# Side-chain swaps in a minibinder against an anti-anti-sigma factor

The target was an anti-anti-sigma factor from Gammaproteobacteria.

Target sequence: MIELHRNGQRLAIAGELTIYHAAEVHAALVPLYAETELDIDLSGVSEFDTSGVQVLLLAKREMAQAGHALRLSGHSQAVLDVFALLELGGLFGDPQLLPAGGAPA

Starting binder sequence: MKEKEKKLLERFFKIFGALPGPEDEEEAYKVYESFKEGMSKEEVKKFYKKYGKNYDFEDIDELADLIVKNFNKLKKYFEEAEKEVDNQ

Predicted structure:
Amino acid sequence: MIELHRNGQRLAIAGELTIYHAAEVHAALVPLYAETELDIDLSGVSEFDTSGVQVLLLAKREMAQAGHALRLSGHSQAVLDVFALLELGGLFGDPQLLPAGGAPA
Amino acid sequence: MKEKEKKLLERFFKIFGALPGPEDEEEAYKVYESFKEGMSKEEVKKFYKKYGKNYDFEDIDELADLIVKNFNKLKKYFEEAEKEVDNQ
Repeated sequence: MIELHRNGQRLAIAGELTIYHAAEVHAALVPLYAETELDIDLSGVSEFDTSGVQVLLLAKREMAQAGHALRLSGHSQAVLDVFALLELGGLFGDPQLLPAGGAPA
Repeated sequence: MKEKEKKLLERFFKIFGALPGPEDEEEAYKVYESFKEGMSKEEVKKFYKKYGKNYDFEDIDELADLIVKNFNKLKKYFEEAEKEVDNQ
């Protein structure tokens, strides 16, 4: 399923950031666009698809338009797989963190 | 619809964040086959309008650009997936 844990300017997402939950995650992010900085921790994301990509792309655009900082961190393997297929690392500009013991391909 | 085709369709929609209805599986598989030949940006946007559930997201244009830009990587991914399913 999906769990969202906010602590200040950080939102941790755990579970399936997919078509089944993207609208819920989007709704949770909208009020956070007002934060001058927002860190989205993706380390708990067990499944990820292009609906999740849309959520993150919109958040990135909205924060940028407000002059606010958005940072993605902790990319799980599920997130990294999709990010590699669509070359999203450069687009978001965040350093990609691999799971422990991972190596770049 | 064959079991192999159902597995491939599941992988396709898992990546693209879209859900066919049960009555639409054969049509959705034709869409998957057409995707392997290449889809224009407008065709990708039509795909999401038909099969997507992200009604609150209006910025499908950038996602469609990313899919078109990375078509060859996506095609290779699904060709490899077809080989994996054949080995089951």

All structures and binding effects were computed rather than measured, and may be mistaken.

## 1. L19→E and D59→I

As a result of L19→E and D59→I, predicted affinity increased. In a binder loop, D59 had formed a salt bridge with target R61, whereas I59 packed against target Q54, L57, L58 and R61. Covering these leucines plausibly outweighed the packing that loop residue 19 lost on target I19 and Y20, although neither swap was tested alone. Both entered the working design.

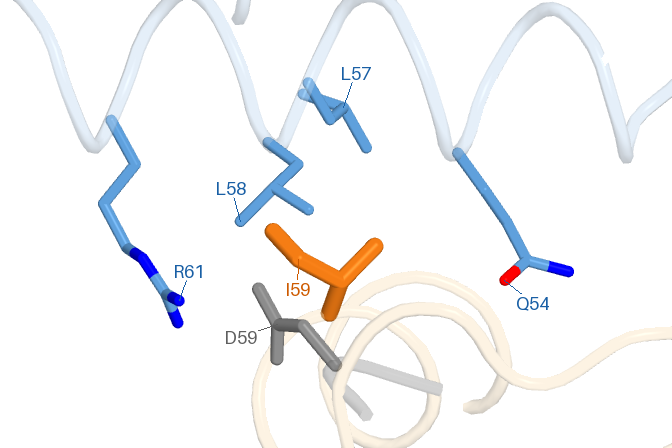
D59→I beside target Q54, L57, L58 and R61, with the old side chain gray, the new one orange and target residues blue. Here and below, any dashes link polar atoms that lie close in one sampled model; the discussion ignores those that don't recur across predictions.

## 2. Y48→F

The Y48→F mutant was expected to bind about as well as the working design. Removing the hydroxyl in helix 3 cost a hydrogen bond to target T50, which apparently contributed little here. Y48 was retained.

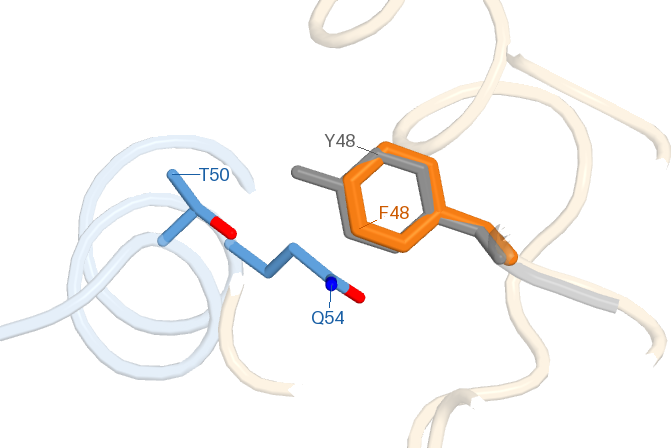
Y48→F beside target T50 and Q54.

## 3. G52→Q

What G52→Q did to modelled binding was improve it. The loop glycine had only grazed target I19. Glutamine packed against that residue and hydrogen-bonded to target T50, S51 and Q54, suggesting that its amide suited this polar patch. The swap was kept.

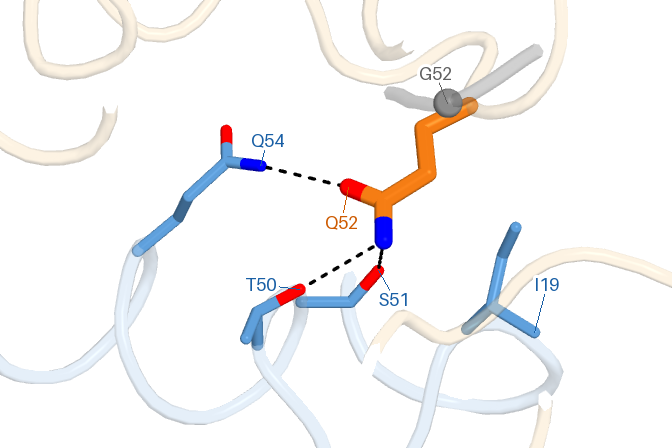
G52→Q with target I19, T50, S51 and Q54.

## 4. F16→L and L66→Y

With F16→L and L66→Y, computed affinity decreased. In helix 1, L16 kept the backbone hydrogen bond to target T50 but no longer packed against it. In helix 4, Y66 reached target L91 as well as L57 and L88, perhaps placing its hydroxyl unfavorably among leucines. The effects could not be separated, and both swaps were dropped.

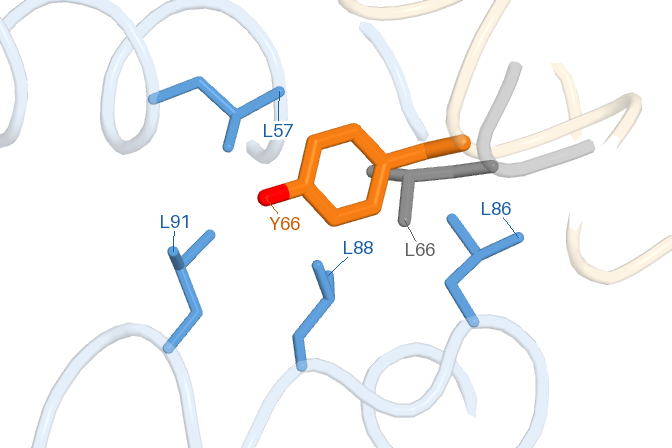
L66→Y among target L57, L86, L88 and L91.

## 5. N70→I

The N70→I mutant was predicted to bind far less avidly than the working design. In helix 4, N70 had rested against target L85, L86 and E87 and hydrogen-bonded to the L86 backbone. An isoleucine side chain cannot make that bond, which may explain why the variant could not be placed reliably. N70 stayed.

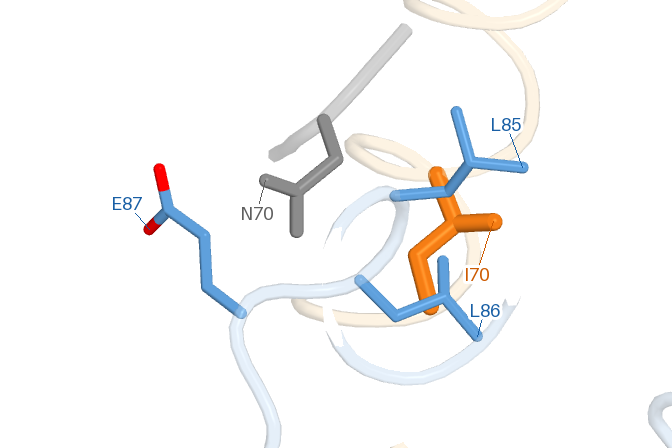
N70→I laid onto the earlier design's pose, near target L85, L86 and E87.

## 6. L63→D

The modelled effect of L63→D was to reduce binding sharply. L63, in helix 4, had packed against target Q54, and aspartate yielded no dependable complex. Burying a charge there was probably costly, and the swap was discarded.

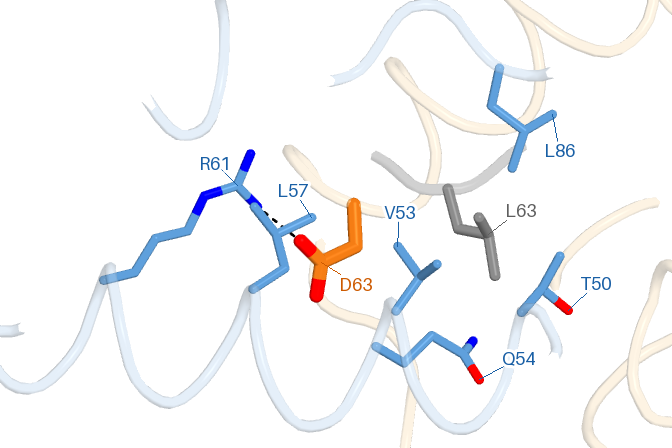
L63→D with target T50, V53, Q54, L57, R61 and L86.

## 7. I60→W

As a result of I60→W, predicted affinity fell. Either residue at this helix 4 position only brushed target Q54, so direct contacts did not explain the loss. The larger ring may have disturbed its neighbors, since contacts with target T50 and R61 disappeared elsewhere. I60 was retained.

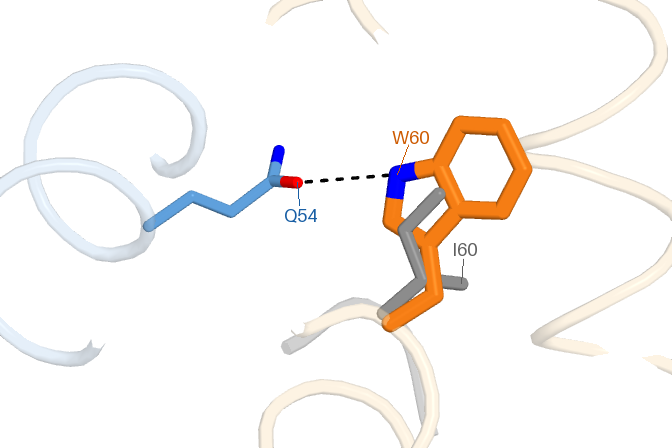
I60→W near target Q54.

## 8. I15→A and E58→L

The mutant carrying I15→A and E58→L was expected to bind much less avidly. Residue 15, in helix 1, lost its backbone-to-backbone hydrogen bond with target T50, possibly because alanine was too small to seat that segment. Loop residue 58 also lost its salt bridge to target R61. Neither swap was kept.

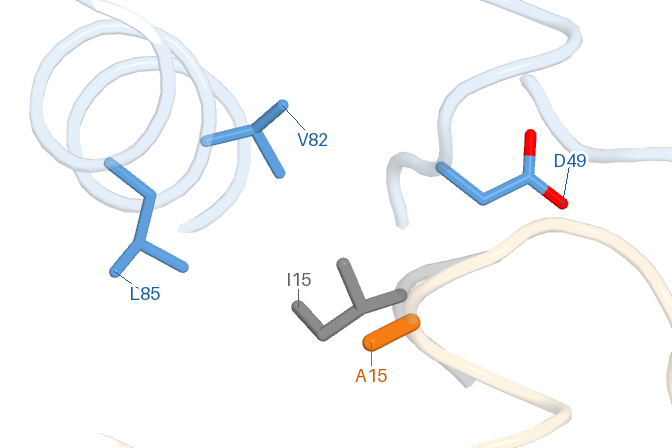
I15→A beside target D49, V82 and L85.

## 9. E58→A

What E58→A did to computed binding was reduce it. The salt bridge to target R61 gave way to a backbone hydrogen bond. Binder E62 paired with R61 instead, apparently without making up the difference, and E58 stayed.

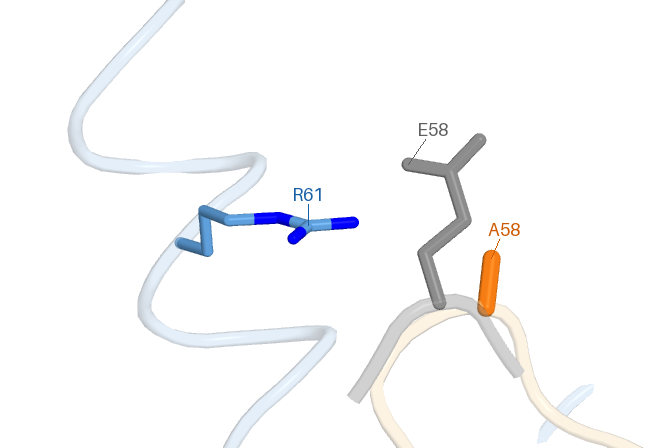
E58→A beside target R61.

## 10. F16→Y and N70→D

Following F16→Y and N70→D, predicted affinity dropped steeply. Binder F16 had contacted target T50, and binder N70 the backbone of target L86, but the variant had no credible bound arrangement. Aspartate, like isoleucine, lacks asparagine's side-chain hydrogen-bond donor, although the tyrosine may also have contributed. Both swaps were rejected.

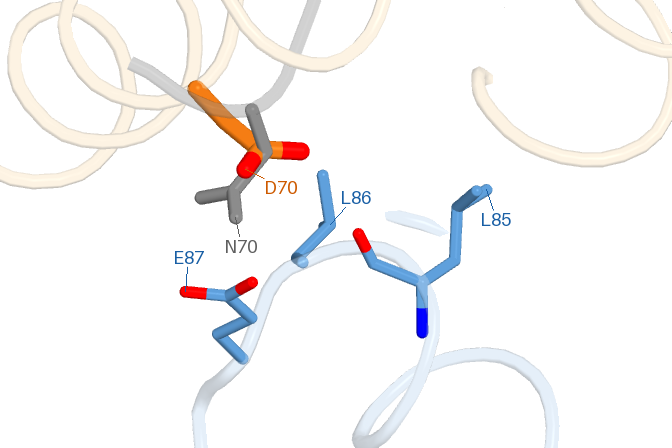
N70→D with target L85, L86 and E87.

## 11. L63→Y

The L63→Y mutant was predicted to bind far more weakly than the working design. Tyrosine added a hydrogen bond to target T50 and packing on T50 and V53. However, binder Y48 and Q52 lost contacts with T50, and binder E58 lost its salt bridge. The ring probably crowded the site, and leucine was retained.

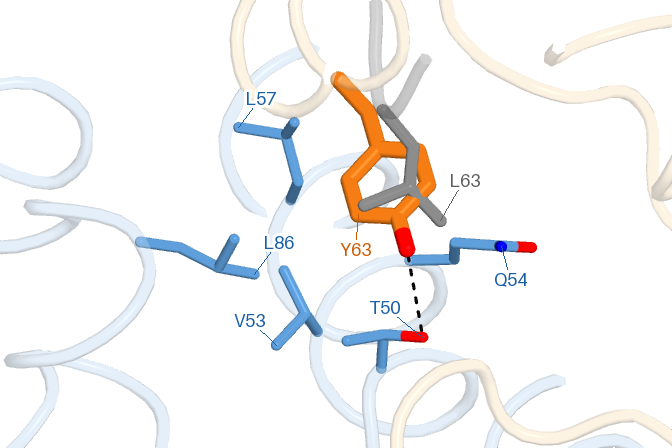
L63→Y among target T50, V53, Q54, L57 and L86.

## 12. I15→L and E58→K

Together, I15→L and E58→K did essentially nothing to modelled binding. Binder L15 kept the backbone bond to target T50 and gained packing on target L85, while K58 held target R61 only through a backbone hydrogen bond. A hydrophobic gain may have offset the lost charge pair. The working design was unchanged.

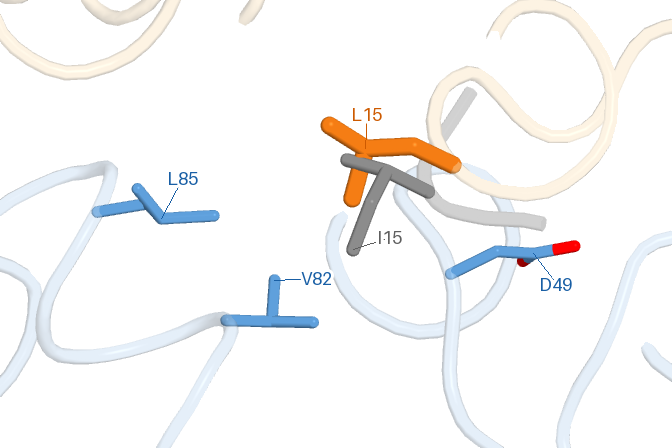
I15→L beside target D49, V82 and L85.

## 13. I59→L and L66→V

As a result of I59→L and L66→V, computed affinity decreased. Binder L59 no longer packed against target R61, and the shorter V66 touched target L86 instead of L57 and L88. Shape and reach therefore seemed to matter even among aliphatic residues. Neither swap was carried forward.

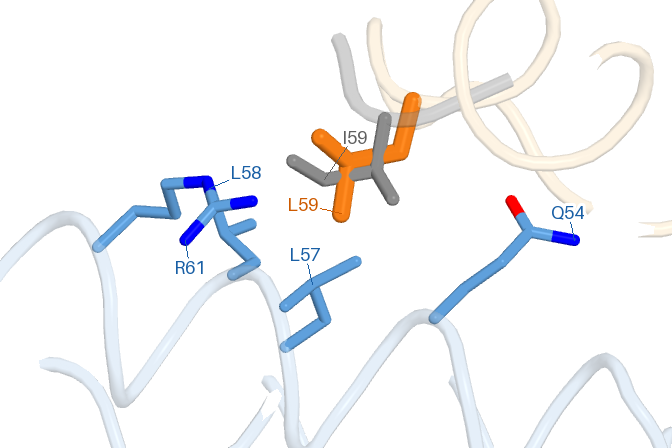
I59→L with target Q54, L57, L58 and R61.

## 14. I15→L and F16→V

The mutant with I15→L and F16→V was expected to bind more avidly than the working design. Both positions kept their backbone hydrogen bonds to target T50. V16 gave up packing on T50, but L15 settled against target V82 and L85, a plausible though unisolated source of the gain. Binder Q52 lost its hydrogen bond to T50, suggesting that bond was dispensable. Both swaps were adopted.

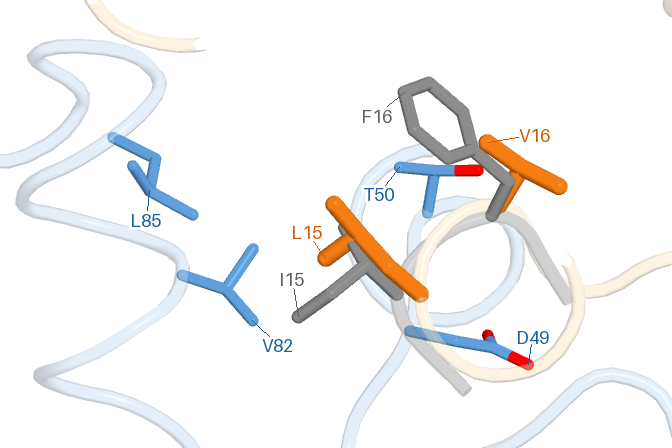
I15→L and F16→V with target D49, T50, V82 and L85.

## 15. G17→L and L63→M

What G17→L and L63→M did to predicted binding was reduce it greatly. M63 added packing on target V53, while loop residue L17 scarcely reached target T50. Binder L15, V16 and Y48 all lost their hydrogen bonds to T50, and binder K14 gained one. Replacing the flexible glycine may have shifted the backbone, though methionine could also have been responsible. Both were dropped.

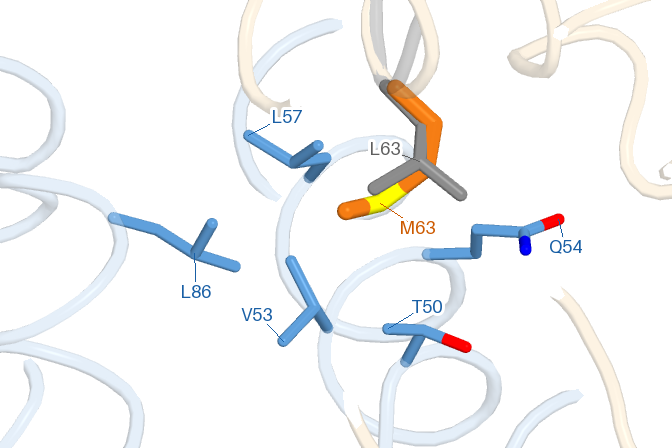
L63→M among target T50, V53, Q54, L57 and L86.

## 16. L66→F and I67→P

With L66→F and I67→P, computed affinity fell sharply. Binder L66 had packed against target L57, L88 and L91, whereas I67 had hardly touched target L86. No trustworthy pose emerged, perhaps because proline disrupted helix 4 or the ring fitted poorly. The pair was discarded.

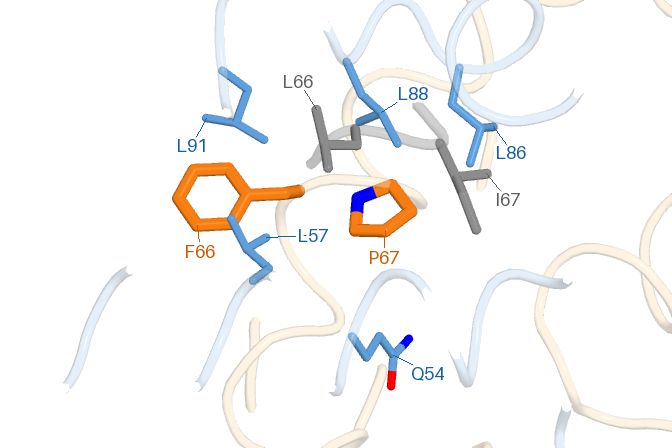
L66→F and I67→P with target Q54, L57, L86, L88 and L91.

## 17. L15→I and Q52→G

The mutant combining the reversions L15→I and Q52→G was predicted to bind less avidly. I15 lost the packing on target V82 and L85, and G52 lost both the packing on target I19 and the hydrogen bond to target Q54. This agreed with the earlier gains, and L15 and Q52 stayed.

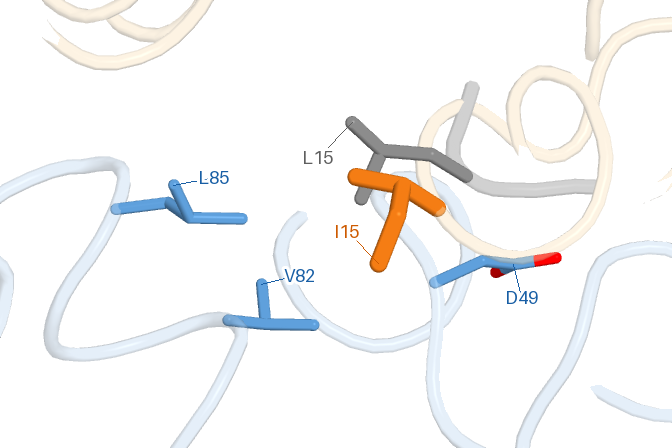
L15→I beside target D49, V82 and L85.

## 18. L8→I and A18→L

The effect of L8→I and A18→L on modelled binding was to improve it. Before and after, residue 8 in helix 1 made no persistent target contact, and loop residue 18 only skimmed target I19 and Y20. The contacts did not explain the gain. Both swaps were kept.

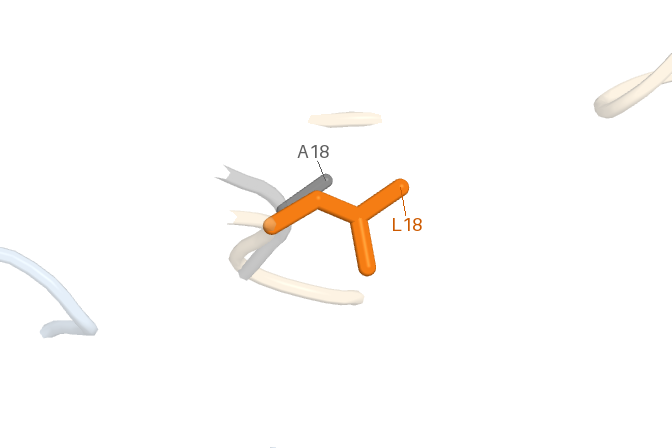
A18→L, with no target residue close enough to be drawn.

## The final design and what the predictions favored

Variant 18 was the best overall and was predicted to bind far better than the starting design. It carried L8→I, I15→L, F16→V, A18→L, L19→E, G52→Q and D59→I.

Final binder sequence: MKEKEKKILERFFKLVGLEPGPEDEEEAYKVYESFKEGMSKEEVKKFYKKYQKNYDFEIIDELADLIVKNFNKLKKYFEEAEKEVDNQ

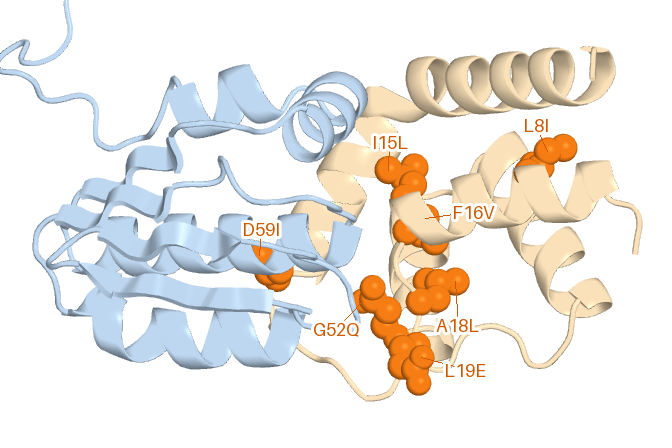
The final complex, with the target pale blue, the binder pale orange and side chains that differ from the start as orange spheres.

The predictions favored medium-sized aliphatic side chains on the binder: L15 against target V82 and L85, I59 against target L57 and L58, L63 against target T50 and Q54, and L66 against target L57, L88 and L91. Binder Y55 and F57 covered the region around target A23, and binder L74 and Y77 met target L85, although these four were never varied.

Polar groups were favored where they had specific partners. The binder backbone at 15 and 16 bonded to target T50, the Q52 amide to target Q54, and the N70 amide to the backbone of target L86. Binder E58 and E62 lay by target R61, while binder K69 and K73 paired with target E87.

The predictions argued most clearly against replacing binder N70 or placing aspartate or tyrosine at 63, and less strongly against tryptophan at 60 or alanine at 58. On the evidence of paired swaps only, they also disfavored alanine at 15, leucine at 17, proline in helix 4 and the alternatives tried for leucine at 66.